How does an antibody grip a small protein whose surface mixes carboxylates with exposed hydrophobic side chains? Acyl carrier protein poses this problem: covering its greasy patches also takes water away from the charged groups around them.

The target sequence is: MLDKVKEIIVEQLGVDADQIKPESNFVDDLGADSLDTVELIMSFEEEFGVEIPDTEAEKIKTVQDVINYIEANKK

We start from this antibody Fv: VH: QVQLQQSGPELVRPGVSVKISCKGSGYDFKFIFIHWVKQSHAKSLEWIGVFFLLYSYRNYNQKFKGRATMTVDKSSSTAYMELARLTSEDSAIYYCARIEIIRETLKTSYYWGQGTSVTVSS VL: DIVLTQSPASLAVSLGQRATISCRASESVIKGRRQRLNWFQQKPGQPPKLLISAYQPYISGVPARFIGSGSGTDFSLNIHPVEEDDTAMYFCQQIKKLPYTFGGGTKLEIK

Modelled complex:
């Protein structure tokens, strides 16, 4: 799971895979801007087959946050 | 259609603060970014900062950090920018600009307020 | 900070001809798969208006005669054919990294 999440982040943000850690904040640490944040959420939904409503999206700030959400909502 | 209505002109003395309002709509939708931009006499544009509603996240241009404060009242769909310790160099037109993103299509919309003139007289 | 240098500072173009405005960035404005550069038009007494978006190929209400091109560090806004209504200031803006920055502007006048 972490490897696939990292792959999506690398593709969207152009950062090195080695820079990405569970505690990494998308905005503060990985340089995501406004559109990046939206595209990342949608890419995670598509890849892992989950829905991430806006109310849940606002809680997802780090790599670990998205992993936790996917684990809790994956079928 | 979103319309941004900014507060009226300010004529102030050096050393005081001004607080500019930017009234919009639909802050229930959280993929909204409110930017603040300064336009000086030479027509040059300078980015002050952004407020991202999804995270209540603020980022300021280093030039304005410590003097500019951006806030949002979600219930009235109004954004505010307060600029402290004004000097004559702060005389300018200040704009709010709203970027909103529709998740399903990634369509972005860009709206500008009419501008708020701030004049700092000595 | 990414510095954007526009040229020329002003330009006078005959009605119906082509206007070309240049924007050069101090570093590449590519992030992921997008060129993170916008173009704005500002008519006298009005706020800026988005003409060319980093995120979308078409902006509603913007005539097709406004065409953005370029990549990396070198960008152009082309206006062809130029019309009377095009008298304005034109600004490029990078949104690759904070702080976002604008070019110094180019004044277009119609002869």
């Amino acid at each position: 799971m972490l490897d696939k999440v990292k792959e999506i982040i690398v593709e969207q943000l152009g950062v090195d895979a080695d820079q990405i850690k569970p505690e990494s904040n998308f905005v503060d640490d990985l340089g995501a801007d406004s559109l990046d944040t939206v595209e990342l959420i949608m890419s995670f939904e598509e890849e892992f087959g989950v829905e991430i409503p806006d109310t849940e999206a606002e809680k997802i700030k780090t790599v670990q946050d998205v992993i936790n959400y996917i684990e809790a909502n994956k079928k | 259609q979103v319309q941004l209505q900014q507060s009226g002109p300010e004529l102030v003395r050096p050393g005081v603060s001004v607080k500019i309002s930017c009234k919009g709509s639909g802050y229930d939708f959280k993929f909204i970014f409110i930017h603040w931009v300064k336009q000086s006499h030479a027509k040059s544009l300078e980015w002050i900062g952004v407020f991202f509603l999804l995270y209540s996240y603020r980022n300021y241009n280093q030039k304005f950090k410590g003097r500019a404060t951006m806030t949002v009242d979600k219930s009235s769909s109004t954004a505010y920018m307060e600029l402290a310790r004004l000097t004559s160099e702060d005389s300018a037109i200040y704009y709010c600009a709203r970027i909103e993103i529709i998740r399903e299509t990634l369509k972005t919309s860009y709206y500008w307020g009419q501008g708020t003139s701030v004049t700092v007289s000595s | 900070d990414i510095v954007l240098t526009q040229s020329p500072a002003s330009l006078a173009v005959s009605l119906g001809q082509r206007a070309t405005i240049s924007c050069r960035a101090s570093e590449s404005v590519i992030k992921g798969r997008r060129q993170r550069l916008n173009w704005f038009q500002q008519k006298p007494g009005q706020p800026p208006k988005l003409l060319i978006s980093a995120y979308q190929p078409y902006i509603s209400g913007v005539p097709a005669r406004f065409i953005g091109s370029g990549s990396g560090t070198d960008f152009s806004l082309n206006i062809h054919p130029v019309e009377e209504d095009d008298t304005a200031m034109y600004f490029c803006q990078q949104i690759k990294k904070l702080p976002y920055t604008f070019g110094g502007g180019t004044k277009l006048e119609i002869k």

Nothing here is measured, as every structure and every effect on binding comes from computation. Numbering runs sequentially along each chain, not by an antibody scheme. Binder residues are labelled heavy-chain or light-chain, and the residues they contact belong to the target.

## Mutant 1

Q: Heavy-chain F33 rests on target S34, and heavy-chain Y55 on T37, E58 and K61, with a hydrogen bond to the I60 backbone. Light-chain K31 engages G31 and D36, and light-chain Y55 touches L35. Assume we introduce heavy-chain F33V/Y55W and light-chain K31L/Y55N. Is binding predicted to drop?

A: No, it is predicted to stay level, so the starting Fv remains our working design. Valine keeps S34, tryptophan adds V27 and a bond to the A57 backbone, leucine trades polar contacts for packing, and asparagine bonds to D33. Gains and losses may cancel.

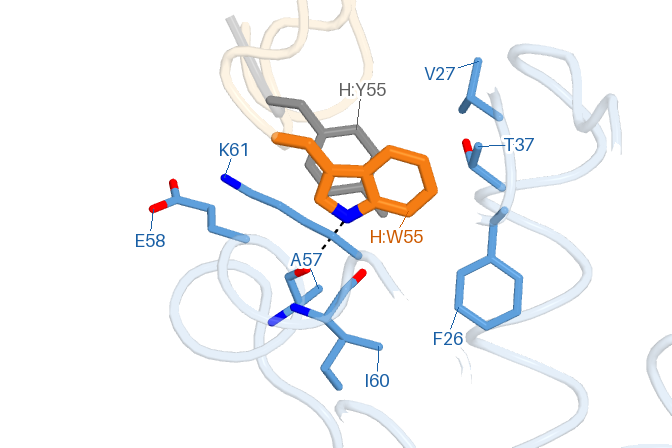
Heavy-chain Y55W near target V27, A57 and I60, with the old side chain gray, the new one orange and target residues blue. Throughout, dashed lines are the polar contacts of just the one model drawn; the text counts only contacts that most of the models share.

## Mutant 2

Q: Heavy-chain F33, in CDR-H1, lies against target S34. Would the F33E mutant be expected to bind better or worse than the working design?

A: Far better, by prediction, and we carry it forward. Glutamate hydrogen-bonds to both the side chain and backbone of S34. That serine begins a helix, where its hydroxyl and an exposed backbone NH probably suit a carboxylate better than a ring.

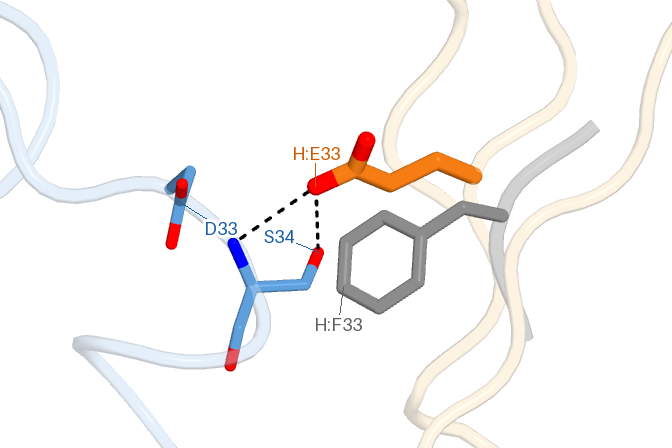
Heavy-chain F33E beside target D33 and S34.

## Mutant 3

Q: Heavy-chain Y55, in CDR-H2, now covers target V27, E58, I60 and K61 and bonds to the I60 backbone. Does Y55N weaken predicted binding?

A: No, it looks unaffected, and we keep tyrosine. Asparagine only grazes E58 and K61, which suggests that the ring contributes less than its contacts imply.

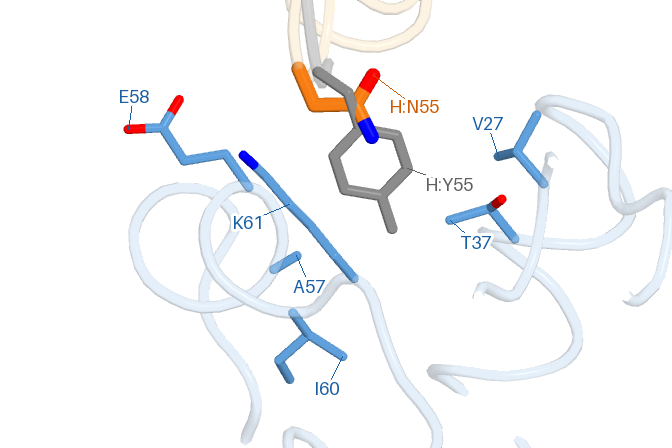
Heavy-chain Y55N with target V27, E58, I60 and K61.

## Mutant 4

Q: Heavy-chain F52 touches target V27, and heavy-chain L106 meets V38, E39 and M42. Light-chain G32 skims E11 through G14, while light-chain R33 pairs with E11. Compared with the working design, does heavy-chain F52N/L106F with light-chain G32V/R33Y improve binding?

A: No, predicted binding declines sharply. The mutant has no reliable placement on the target, so we cannot read new contacts or blame any one mutation.

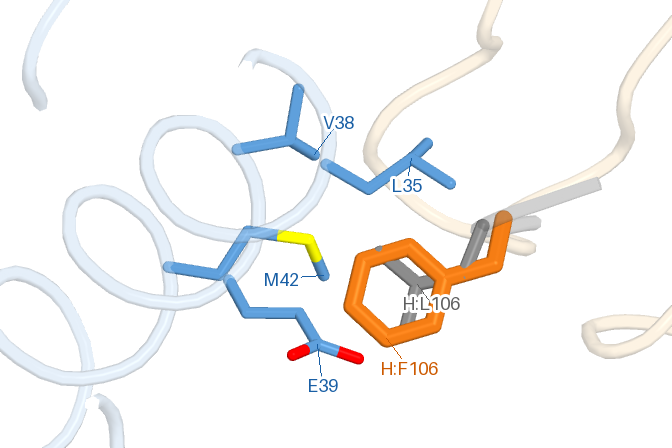
Heavy-chain L106F with target L35, V38, E39 and M42.

## Mutant 5

Q: Heavy-chain Y57 contacts target V27 and D28. Heavy-chain R103, in CDR-H3, forms salt bridges to E45 and D54, as light-chain R36 does to D33 and D36. Suppose we make heavy-chain Y57W/R103I and light-chain R36Q. Is binding predicted to drop?

A: Yes, steeply, and the modelled complex is too uncertain to inspect. Removing arginines that face carboxylates is a plausible cause, though the tryptophan may also contribute.

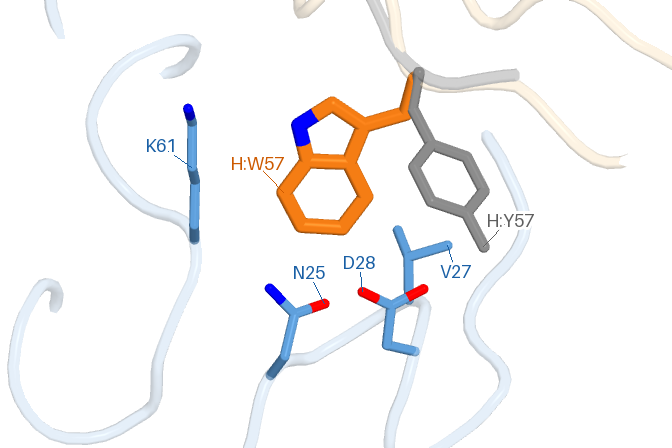
Heavy-chain Y57W, laid onto the earlier design's pose, near target V27 and D28.

## Mutant 6

Q: Heavy-chain F52 and L54 touch target V27 and E58 respectively. Heavy-chain I101 covers S34, L35 and V38, and heavy-chain R103 bridges E45 and D54. Would heavy-chain F52L/L54K/I101V/R103Y bind better or worse?

A: Much worse, the prediction says. Lysine and valine retain the old contacts, while leucine hardly reaches V27. Tyrosine hydrogen-bonds to E45 and the I52 backbone but cannot form salt bridges. The missing charge is a likely culprit, although it is not isolated.

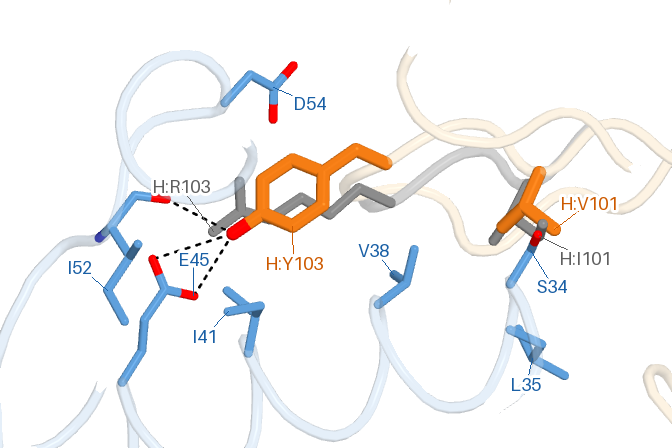
Heavy-chain R103Y and I101V with target L35, V38, E45, I52 and D54.

## Mutant 7

Q: Heavy-chain F31 sits on target V38, I41 and D54, and heavy-chain F52 on V27. Light-chain R33 pairs with E11, and light-chain Y100 brushes D33. Does heavy-chain F31V/F52L with light-chain R33K/Y100H weaken binding?

A: No, computed binding looks unchanged, and the working design stands. Valine reaches only V38 and histidine makes no lasting contact. Leucine keeps V27 and lysine keeps the E11 salt bridge, perhaps preserving enough of the original chemistry.

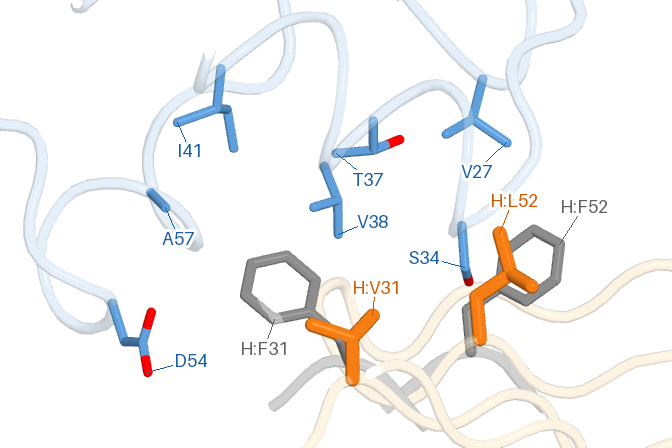
Heavy-chain F31V and F52L with target V27, V38, I41 and D54.

## Mutant 8

Q: Heavy-chain E33 bonds to target S34, heavy-chain Y57 meets V27 and D28, and heavy-chain I101 covers S34, L35 and V38. Light-chain Y100 grazes D33. Against the working design, does heavy-chain E33R/Y57H/I101V with light-chain Y100F improve binding?

A: No, predicted binding falls a long way, and no trustworthy arrangement emerges. Arginine cannot accept hydrogen bonds from S34 as glutamate can, which could explain the loss, but the other mutations remain suspects.

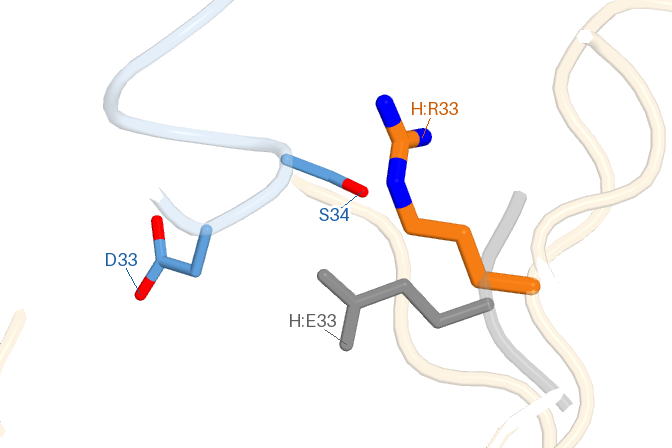
Heavy-chain E33R, laid onto the earlier design's pose, beside target D33 and S34.

## Mutant 9

Q: Heavy-chain E33 holds both the hydroxyl and backbone of target S34. Assume E33G is introduced alone. Is binding predicted to drop?

A: Yes, by a large margin. Glycine scarcely meets S34, and the hydrogen bonds disappear. Since nothing else is mutated, we have good grounds to infer that these bonds anchor the interface.

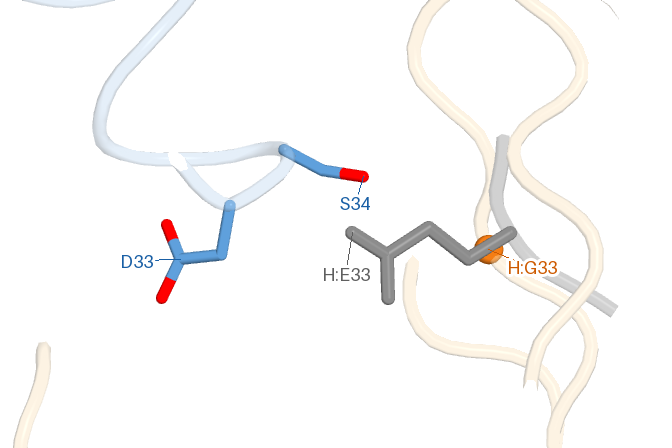
Heavy-chain E33G beside target D33 and S34.

## Mutant 10

Q: Heavy-chain Y57, in CDR-H2, lies against target V27 and D28 and hydrogen-bonds to the latter. Would Y57K bind better or worse than the working design?

A: Neither; it is predicted to bind about the same, and tyrosine stays. Lysine forms a salt bridge with D28, which may make up for the lost packing.

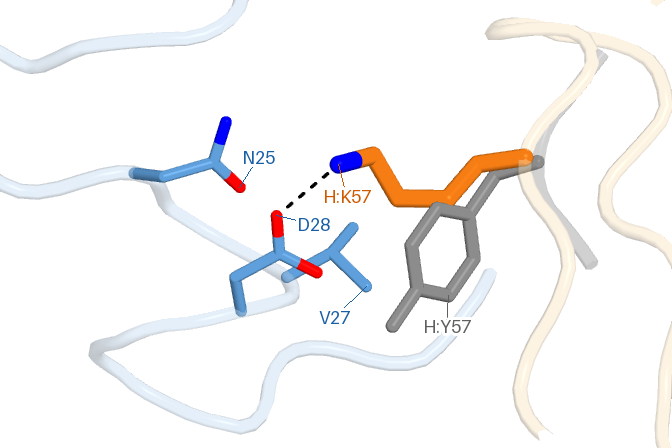
Heavy-chain Y57K with target N25, V27 and D28.

## Mutant 11

Q: Light-chain R33, in CDR-L1, makes a salt bridge with target E11. Does R33Y weaken binding?

A: No, modelled binding holds steady, and the mutation is not kept. Tyrosine makes only glancing contact with E11, so this bridge appears dispensable. By itself, this mutation is therefore unlikely to explain mutant 4.

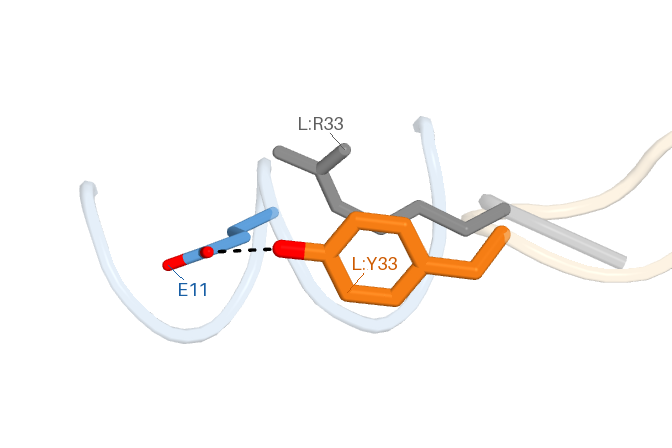
Light-chain R33Y beside target E11.

## Mutant 12

Q: Heavy-chain F29 and S56 have no stable target contact. Heavy-chain I101 covers S34, L35 and V38, and light-chain R33 pairs with E11. Relative to the working design, does heavy-chain F29Y/S56D/I101V with light-chain R33K improve binding?

A: Yes, predicted binding improves, and all four mutations go forward. Tyrosine just reaches D54, aspartate finds no steady partner, and valine and lysine keep their predecessors' partners. These contacts do not explain the gain.

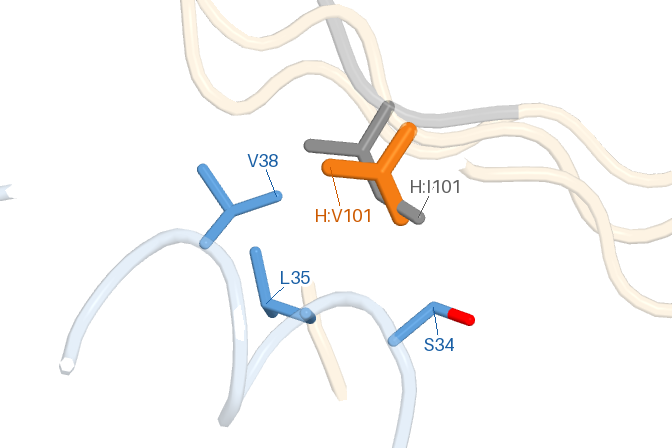
Heavy-chain I101V with target S34, L35 and V38.

## Mutant 13

Q: Heavy-chain L106, in CDR-H3, nestles against target L35, V38, E39 and M42. Suppose we introduce L106R. Is binding predicted to drop?

A: No, it is predicted to stay level, and leucine remains. Arginine loses V38 but still lies along the others and pairs with E39. The new salt bridge may offset the reduced packing.

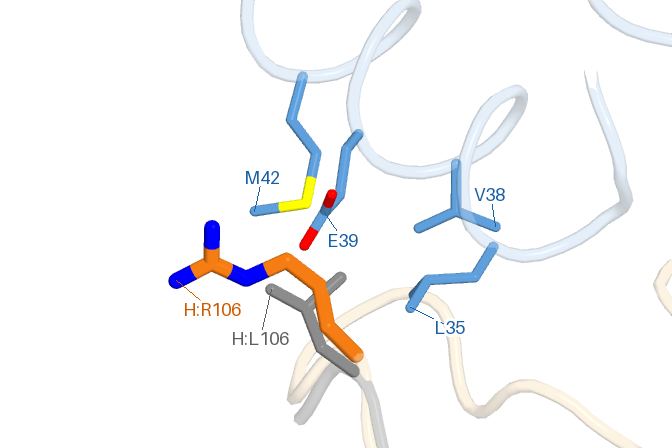
Heavy-chain L106R with target L35, V38, E39 and M42.

## Mutant 14

Q: Heavy-chain F31 covers target V38, I41 and D54. Heavy-chain T108 skims L35, and light-chain Y100 skims D33. Would heavy-chain F31L/T108V with light-chain Y100F bind better or worse?

A: Worse, by prediction. Leucine retains only V38, valine settles against L35, and phenylalanine has no steady contact. Lost I41 and D54 packing might matter, but mutant 7 loses it too without a net penalty, so the cause remains open.

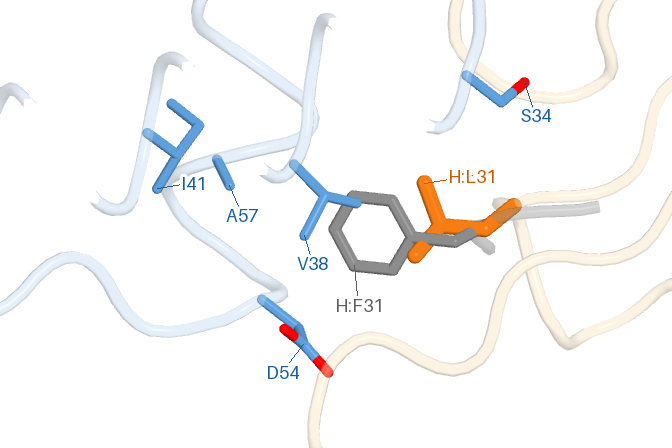
Heavy-chain F31L with target V38, I41 and D54.

## Mutant 15

Q: Heavy-chain K30 touches target E58, heavy-chain F52 meets V27 and D33, and light-chain R36 bridges D33 and D36. Does heavy-chain K30P/F52I with light-chain R36G weaken binding?

A: No, it strengthens predicted binding, and this becomes the working design. Proline rests on D54, isoleucine grazes V27 and S34, and glycine has no lasting contact. Light-chain K31 and R34 now pair with target D33, and a close approach between that aspartate and heavy-chain E33 disappears. Rearranged charges may help, though mutant 14 also relieves that repulsion, and no single mutation earns the credit.

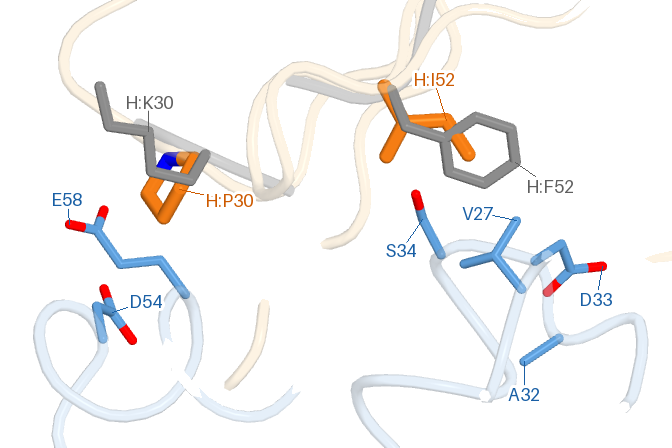
Heavy-chain F52I and K30P with target V27, D33, D54 and E58.

## Mutant 16

Q: Heavy-chain Y57 still lies on target V27 and D28, hydrogen-bonding to D28. Compared with the working design, does Y57Q improve binding?

A: No, computed binding declines. Glutamine keeps V27 and the hydrogen bond but loses the packing against D28. Unlike the lysine tried in an earlier background, it brings no charge that might compensate for the ring.

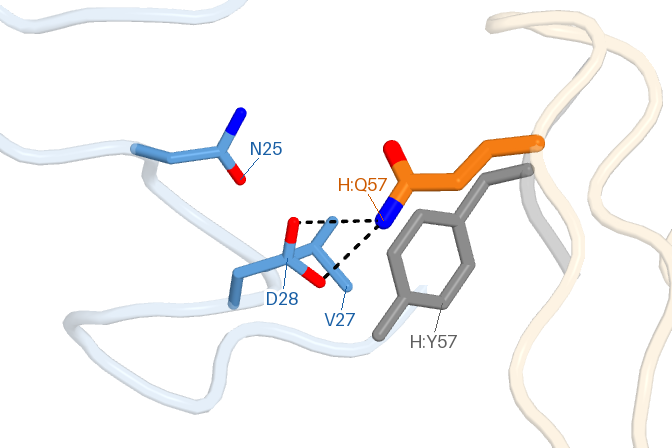
Heavy-chain Y57Q with target N25, V27 and D28.

## Mutant 17

Q: Heavy-chain P30 touches target D54, heavy-chain E33 bonds to S34, and heavy-chain R103 engages E45, D54 and the I52 backbone. Assume heavy-chain P30N/E33L/R103E is introduced. Is binding predicted to drop?

A: Yes, severely, with no dependable model of the complex. Leucine cannot supply the S34 hydrogen bonds, and the new glutamate would face acidic residues. Both probably hurt, but we cannot separate the effects.

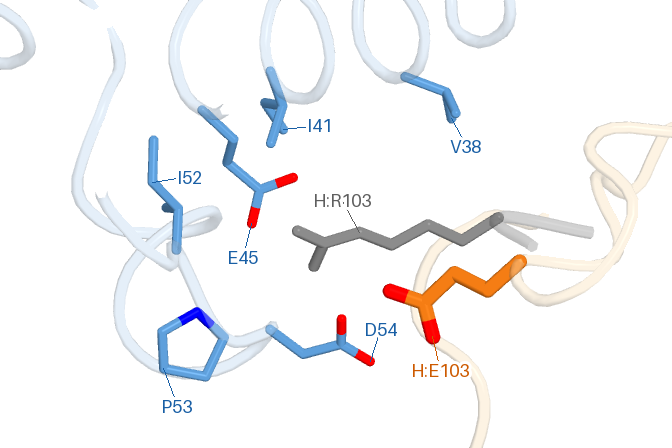
Heavy-chain R103E with target E45, I52 and D54.

## Mutant 18

Q: Heavy-chain P30 meets target D54, and heavy-chain L54 meets A57 and E58. Light-chain K31 bonds to the G31 backbone and bridges D33 and D36, while light-chain Y55 touches L35. Would heavy-chain P30D/L54F with light-chain K31P/Y55F bind better or worse?

A: Far worse, according to the prediction. Both phenylalanines preserve the packing, and the heavy-chain one adds T37, but aspartate and proline lose hold of the target. Removing lysine's network and adding negative charge near D54 are plausible causes.

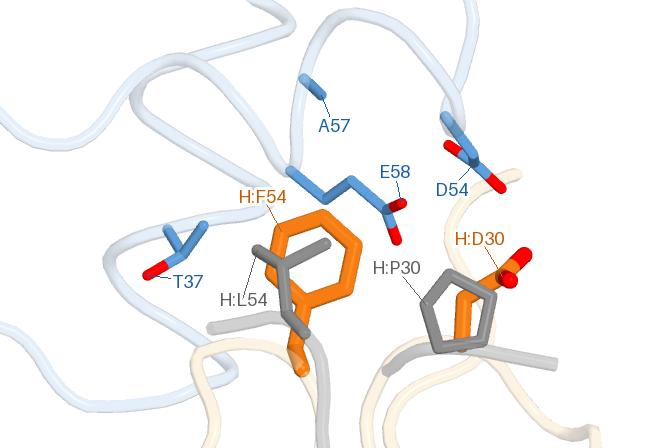
Heavy-chain L54F and P30D with target T37, D54, A57 and E58.

## What the target asks for

The best design overall is mutant 15, predicted to bind far better than the start. It carries heavy-chain F29Y/K30P/F33E/F52I/S56D/I101V and light-chain R33K/R36G.

Its sequence is: VH: QVQLQQSGPELVRPGVSVKISCKGSGYDYPFIEIHWVKQSHAKSLEWIGVFILLYDYRNYNQKFKGRATMTVDKSSSTAYMELARLTSEDSAIYYCARIEVIRETLKTSYYWGQGTSVTVSS VL: DIVLTQSPASLAVSLGQRATISCRASESVIKGKRQGLNWFQQKPGQPPKLLISAYQPYISGVPARFIGSGSGTDFSLNIHPVEEDDTAMYFCQQIKKLPYTFGGGTKLEIK

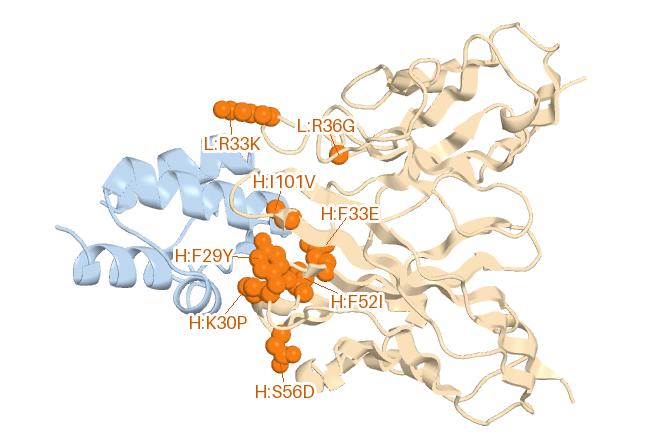
The whole final complex, with the target pale blue, the binder pale orange and side chains that differ from the start as orange spheres.

Acidic as this target is, the predictions most clearly favor a glutamate at heavy-chain 33, accepting hydrogen bonds from target S34. They also appear to favor positive charge at the acidic clusters, with heavy-chain R103 between E45 and D54, and light-chain K31 and R34 beside D33 and D36. That reading rests on contacts and combined mutations, and mutant 1 tolerates losing the lysine.

Between these charges, the favored design covers target L35, V38, I41 and M42 with hydrophobic heavy-chain F31, V101 and L106, although arginine also serves at the last position. Heavy-chain 57 does well with tyrosine or lysine facing D28, while heavy-chain 55 and light-chain 33 are more forgiving.

The predictions argue against removing the heavy-chain 33 carboxylate, against glutamine at heavy-chain 57 and, less directly, against neutralizing or reversing the charge at heavy-chain 103. They favor matching each side chain to its immediate partners over simply opposing the target's net charge.